The starting design is a helical minibinder of 68 residues that lays its second and third helices across the strands and loops of its target, a TrkA C-terminal domain-containing protein from Cyanobacteriota.

Target sequence: MLENHKLVDPSLVSVLILPNSSYCGISLNDIKIPEKCTLMGLLREGQIIPVKDNPTIYPEDYILAIAIHPMMVPALKVTLKKTRPCYYSLNDCLLEA

Starting binder: QSEEELLKKLEKMFRKNPKIAKLLFEAMFPEFFEKFKEKKEITKKDYSRFLRTIIKVYKKIMKIIKKQ

Co-folded model of the target and the binder:
């Protein structure tokens, strides 16, 4: 709708990264998120690693992001919660038996 | 509730967790500023809403840290 006519409350989205996350092993600045959303950083062991440090994402990290409009929250959550198939080894792709 | 209460909570936030507070402002201020440029006017209510939102996000982050 015309959300630009009203100021909406930006919302924090936090997603715990599990080992099967599509983002495990990827640098934070390389992930793609919907427009009107911005990355804040990673929360790791009680510390925030800012997006400018471009940390590699590991399991047990929380990705912290801000959805400027509440209607973007579902899309942002779906994006950050993407998971991989059970196997994703490059060798498996080349040597699949 | 009041602007003074909001500012005191914000000051406490910056004293207790300055790294988190700085990161929150860096993440949220440009998006709010873009909205204000579209309107060409920033009211006290707009600032209060922004400050309340920052404090709300800060509290959610502290809950996550508490869970570890």
């Amino acid at each position: 709708m015309l959300e630009n006519h009203k100021l909406v409350d930006p919302s924090l989205v936090s997603v715990l990264i599990l080992p099967n996350s599509s983002y495990c092993g990827i640098s934070l600045n390389d992930i793609k998120i919907p427009e009107k959303c911005t990355l804040m950083g990673l929360l790791r062991e009680g510390q925030i690693i800012p997006v400018k440090d471009n940390p590699t994402i590991y399991p047990e990290d929380y990705i912290l992001a801000i959805a400027i409009h509440p209607m973007m929250v579902p899309a942002l959550k779906v994006t950050l919660k993407k998971t991989r198939p059970c196997y994703y080894s490059l060798n498996d792709c080349l040597l699949e038996a | 509730q009041s602007e003074e209460e909001l500012l005191k909570k914000l000051e406490k936030m910056f004293r207790k967790n300055p790294k988190i507070a700085k990161l929150l402002f860096e993440a949220m201020f440009p998006e709010f500023f873009e909205k204000f440029k579209e309107k060409k006017e920033i009211t006290k209510k707009d600032y209060s809403r922004f400050l309340r939102t920052i404090i709300k996000v800060y509290k959610k982050i502290m809950k996550i840290i508490k869970k570890q």

From helix 2, the binder's I20, L23, L24 and A27 cover a nonpolar patch made of the target's M40, I48 and P50. Helix 3 runs from the target's V8, D9 and P10, past L12, to L43. Every structure and change in binding described here comes from computation, not from measurement. All mutations are in the binder, and each is made on the baseline, the best design so far.

What does M28R, which puts a charge into helix 2, do to binding?

Prediction: The modelled interaction gets weaker. M28 rests against the target's P10 and I66, both nonpolar. The arginine design cannot be placed reliably, so its contacts are unknown, but burying a charge without a partner is a likely cost.

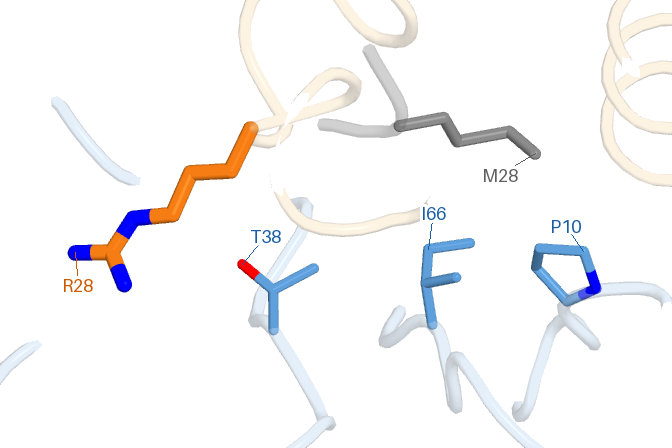
M28R laid onto the baseline's pose, with the old side chain gray, the new one orange and the target's P10, T38 and I66 blue. Only one of the repeated predictions is pictured each time, with dashes for its possible hydrogen bonds; the text follows the consensus of the predictions, so the two can differ.

How does F33I fare, trading a ring in helix 2 for a branched side chain?

Prediction: Modelled binding stays about the same. Neither phenylalanine nor isoleucine keeps up a contact with the target, and the position remains hydrophobic, so the interface probably notices little. The mutation is not kept.

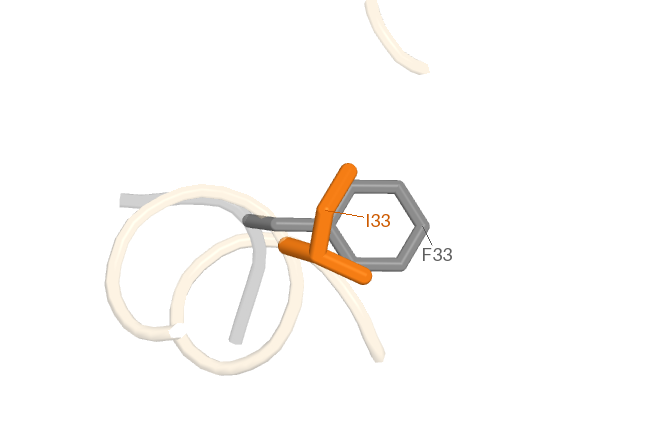
F33I, with no target residue near enough to be drawn.

What happens when K56R exchanges one positive residue for another in helix 3?

Prediction: The computed interaction is essentially unchanged. Lysine forms a salt bridge with the target's D9, and arginine forms it too. Its broader charged group seems to add nothing, and K56 stays.

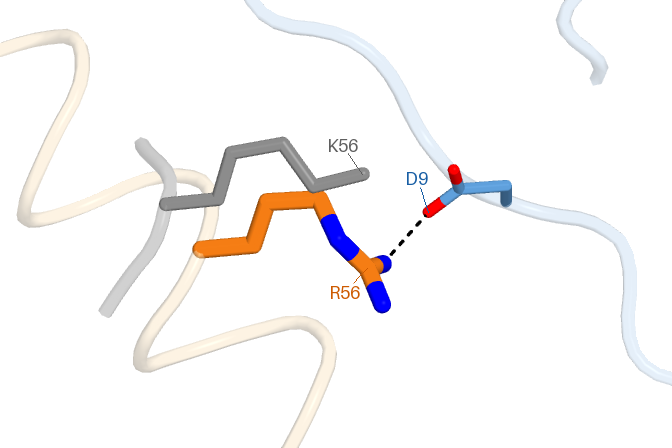
K56R beside the target's D9.

Does D46Y, an aromatic ring in place of an acid in helix 3, make a difference?

Prediction: No appreciable change appears in the modelled interaction. The aspartate has no lasting contact with the target, and tyrosine, despite its longer reach, finds none either.

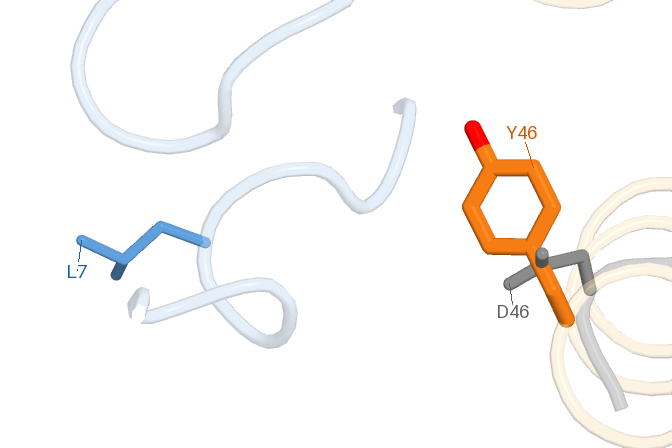
D46Y, shown with the target's L7.

What follows from I65V, which trims a carbon near the end of helix 3?

Prediction: This design comes out level with the baseline in predicted binding. I65 lies against the target's L43. Where valine sits is uncertain, so we can only infer that a slightly smaller hydrophobic residue is tolerated.

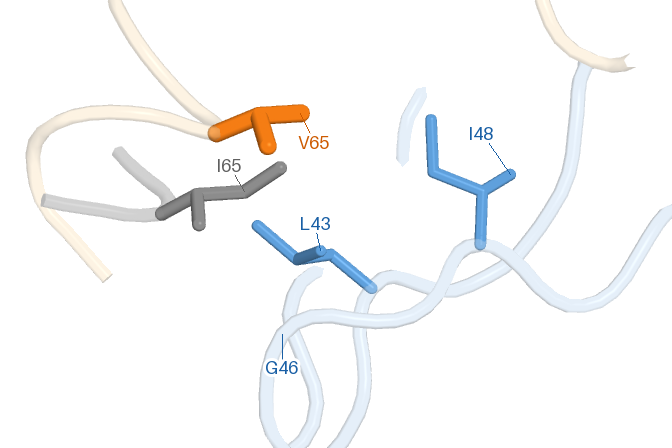
I65V with the target's L43, G46 and I48.

Back in helix 2, how does M28L compare?

Prediction: The modelled interaction holds steady. Methionine touches the target's P10 and I66, whereas leucine touches only I66. Set beside the arginine result, this suggests that a nonpolar side chain of about this size matters more than its exact shape.

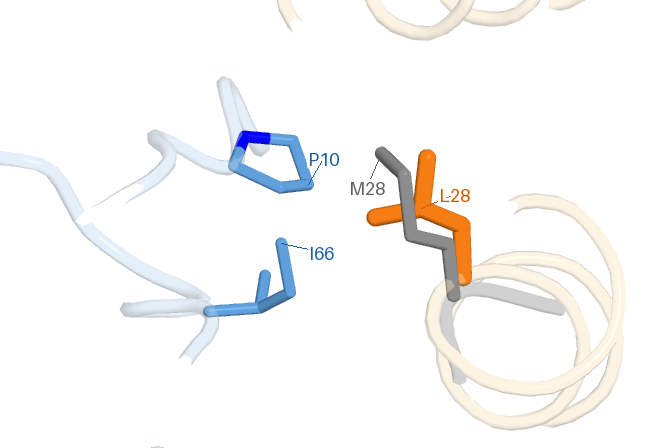
M28L next to the target's P10 and I66.

And the opposite exchange earlier in that helix, L23M?

Prediction: Computed binding is much as before. Methionine covers the same target residues as leucine, M40, I48 and P50, so either greasy side chain appears to suit this patch. Elsewhere, the binder's I65 loses contact with the target's L43 at no evident net cost. The starting design is still the baseline.

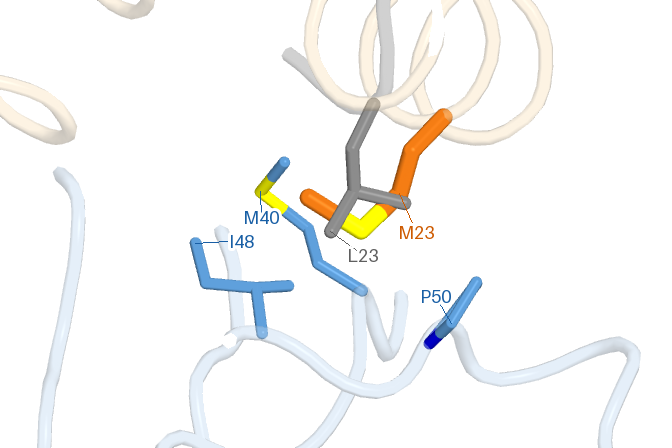
L23M among the target's M40, I48 and P50.

What does the interface make of I61Y in helix 3?

Prediction: Tyrosine weakens the modelled interaction. I61 sits against the target's L12 and M40, and no dependable structure emerges for its replacement. A longer, rigid side chain with a polar tip plausibly fits this hydrophobic spot poorly.

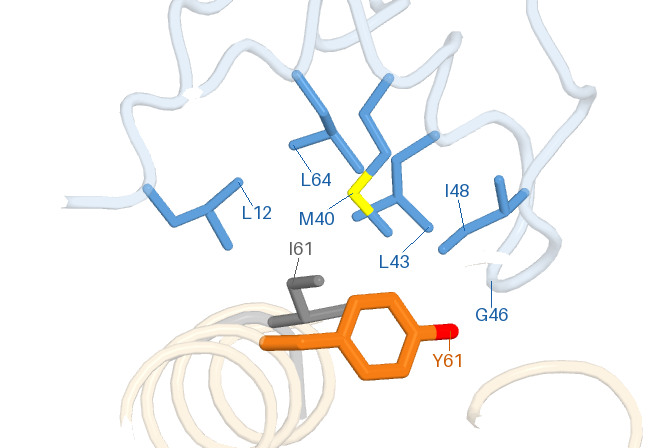
I61Y with target residues including L12, M40, L43 and L64.

Suppose R49T swaps a long, charged residue in helix 3 for a short, neutral one: what then?

Prediction: The result is a weaker modelled interaction. R49 reaches across to the target's V8, while the threonine design has no trustworthy placement. Threonine may be too short to reach that loop, and it also gives up a positive charge near the target's acidic D9 and is less at home in a helix. This design cannot separate those explanations.

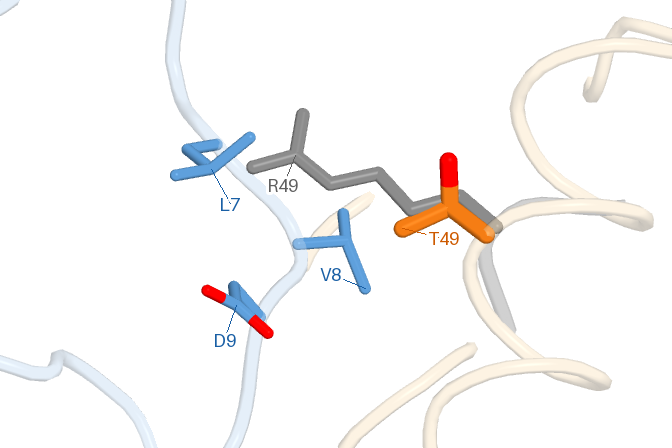
R49T alongside the target's L7, V8 and D9.

Where does M28S, with its small polar side chain, leave the binder?

Prediction: Predicted binding weakens. Serine's contacts cannot be established, but it has little nonpolar surface to offer the target's P10 and I66 in place of methionine. Arginine, leucine and serine together point to a need for hydrophobic bulk at position 28.

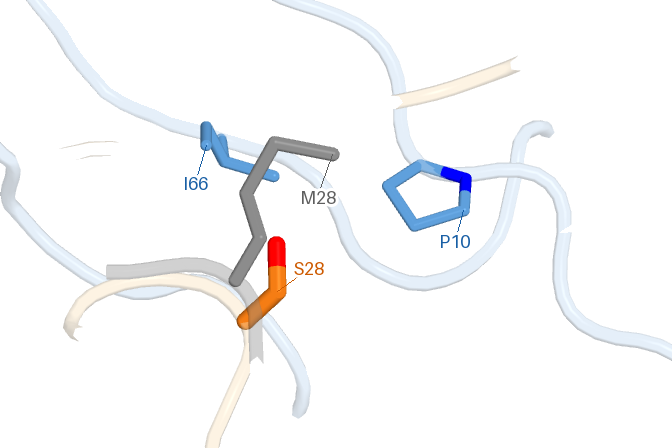
M28S near the target's P10 and I66.

What is the effect of D46P, early in helix 3?

Prediction: The computed interaction gets weaker, leaving the starting design as the baseline. D46 has no stable target contact to lose, and how the proline design sits is unresolved. Since tyrosine is tolerated here, the backbone is a likelier cause than the lost charge: proline lacks the amide hydrogen that helices use for hydrogen bonding, and it may distort this one.

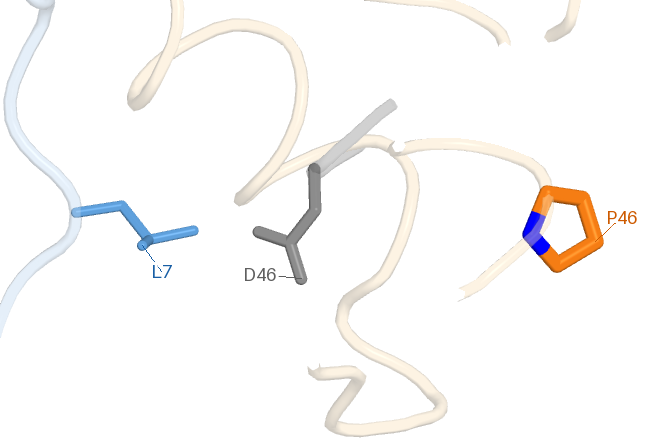
D46P laid onto the baseline's pose, with the target's L7.

How about F36L, which replaces a ring in helix 2 with a smaller aliphatic group?

Prediction: The modelled interaction gets stronger, and F36L enters the baseline. Neither residue touches the target consistently, and the salt bridge from the binder's K56 to the target's D9 disappears, so the contacts do not explain the gain. A shift in how the binder's own helices fit together is one possibility.

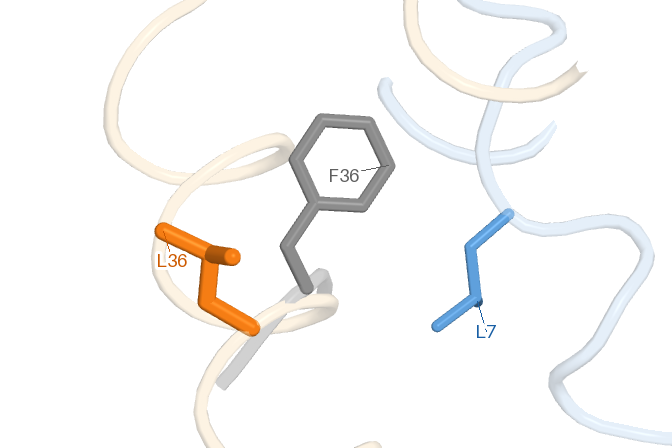
F36L, shown with the target's L7.

What comes of I65W, a tryptophan near the end of helix 3?

Prediction: Modelled binding becomes far weaker, and the mutation is dropped. Isoleucine leans on the target's L43, but the tryptophan design yields no reliable arrangement. Given that valine makes little difference, the likely trouble is size, with too little room for a double ring.

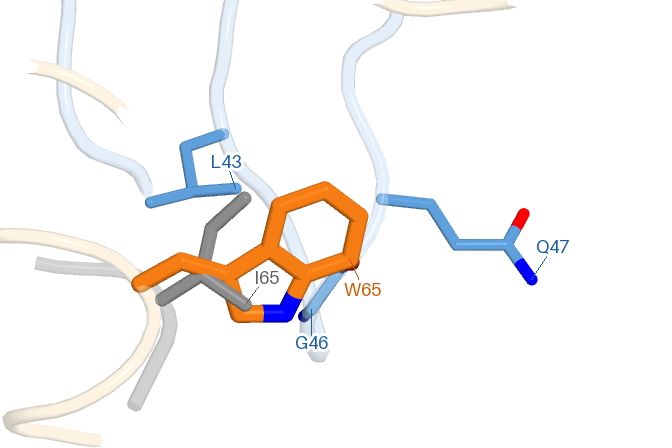
I65W with the target's L43, G46 and Q47.

What does the same side chain do in the middle of that helix, as T53W?

Prediction: Here the modelled interaction weakens, so T53 stays. Threonine touches only the target's P10. Tryptophan spreads over L7, V8, D9 and P10 and forms a hydrogen bond to D9, while the binder's K35 loses its contact with the target's V8. The added contacts do not account for the outcome; perhaps the bulky ring disturbs how the loop meets the rest of the binder.

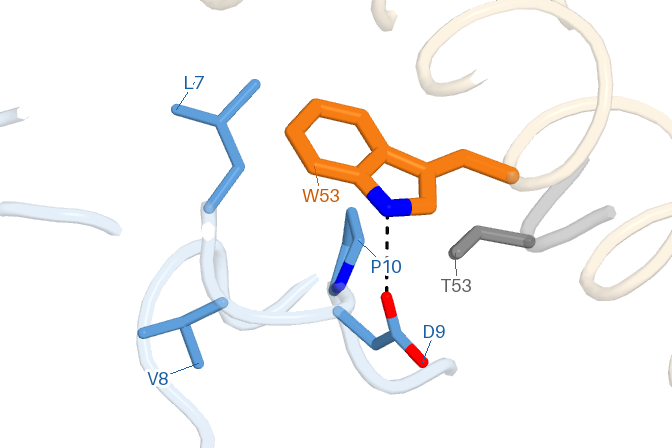
T53W beside the target's L7, V8, D9 and P10.

How does the binder respond to E31I, which removes a negative charge from helix 2?

Prediction: A stronger computed interaction results, and E31I joins F36L in the baseline. Glutamate and isoleucine both lie against the target's I68, so the partner is unchanged. The gain probably comes from chemistry: a hydrocarbon matches that nonpolar residue, whereas a carboxylate pays a price for being shielded from water.

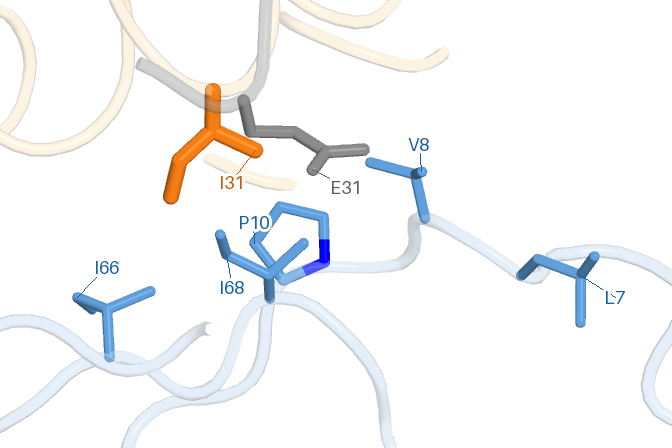
E31I with target residues including P10, I66 and I68.

What happens when V57F brings an aromatic ring to helix 3?

Prediction: The modelled interaction gets far stronger, and V57F is kept. Valine reaches only the target's L12, while phenylalanine holds that contact and extends to P10, S11 and I66. The ring seems to fill a largely hydrophobic space that valine leaves open. Elsewhere, the binder's K19 now rests on the target's I48, and its K35 and R49 gain hydrogen bonds to the target's backbone at V8 and L7 respectively, suggesting that both helices settle more snugly.

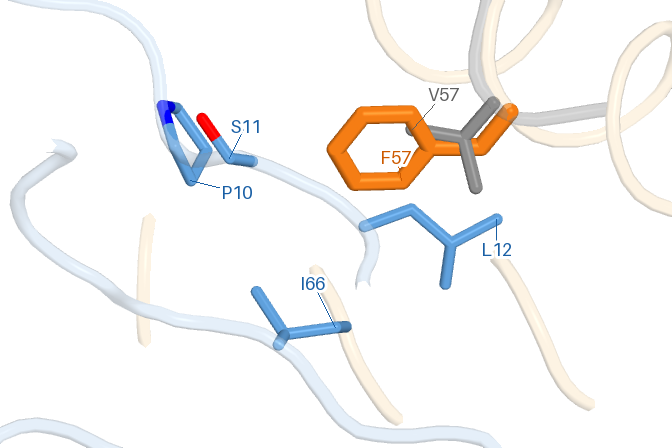
V57F among the target's P10, S11, L12 and I66.

The best design overall is F36L+E31I+V57F. It is predicted to bind far more strongly than the starting design, and its interface is modelled with confidence.

Final binder: QSEEELLKKLEKMFRKNPKIAKLLFEAMFPIFFEKLKEKKEITKKDYSRFLRTIIKFYKKIMKIIKKQ

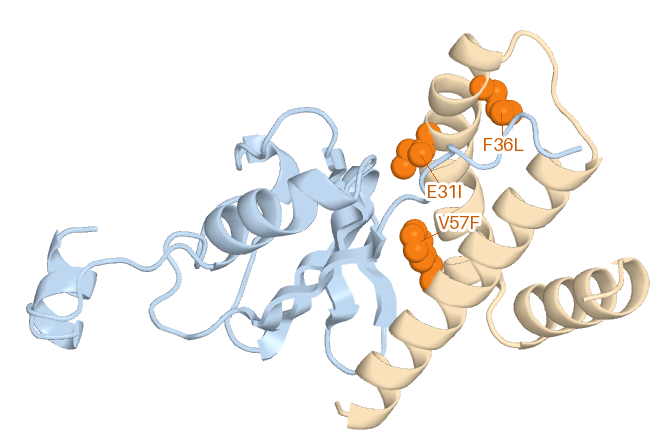
The whole final complex, with the target pale blue, the binder pale orange and the side chains of F36L+E31I+V57F as orange spheres.

So what does this target want from a binder? The predictions favor a hydrophobic face with each side chain sized to its place. Around the target's P10, L12, I66 and I68, that means phenylalanine at binder position 57, isoleucine in preference to glutamate at 31, and methionine or leucine at 28. The target's M40, I48 and P50 accept leucine or methionine at 23, flanked by the binder's I20, L24 and A27, which are untested. Toward the target's L43, the favored residues are compact and aliphatic: isoleucine at 61, and isoleucine or valine at 65.

At the edge, the predictions favor keeping the binder's R49, which in the final model forms a salt bridge with the target's D9 and a hydrogen bond to the backbone of L7. Leucine is preferred to phenylalanine at 36, though it makes no lasting contact. The predictions count against arginine or serine at 28, threonine at 49, proline at 46, tyrosine at 61, and tryptophan at 53 or especially 65. Of the positions given a new aromatic ring, only 57 repays it with stronger modelled binding, apparently because the target has room for one there.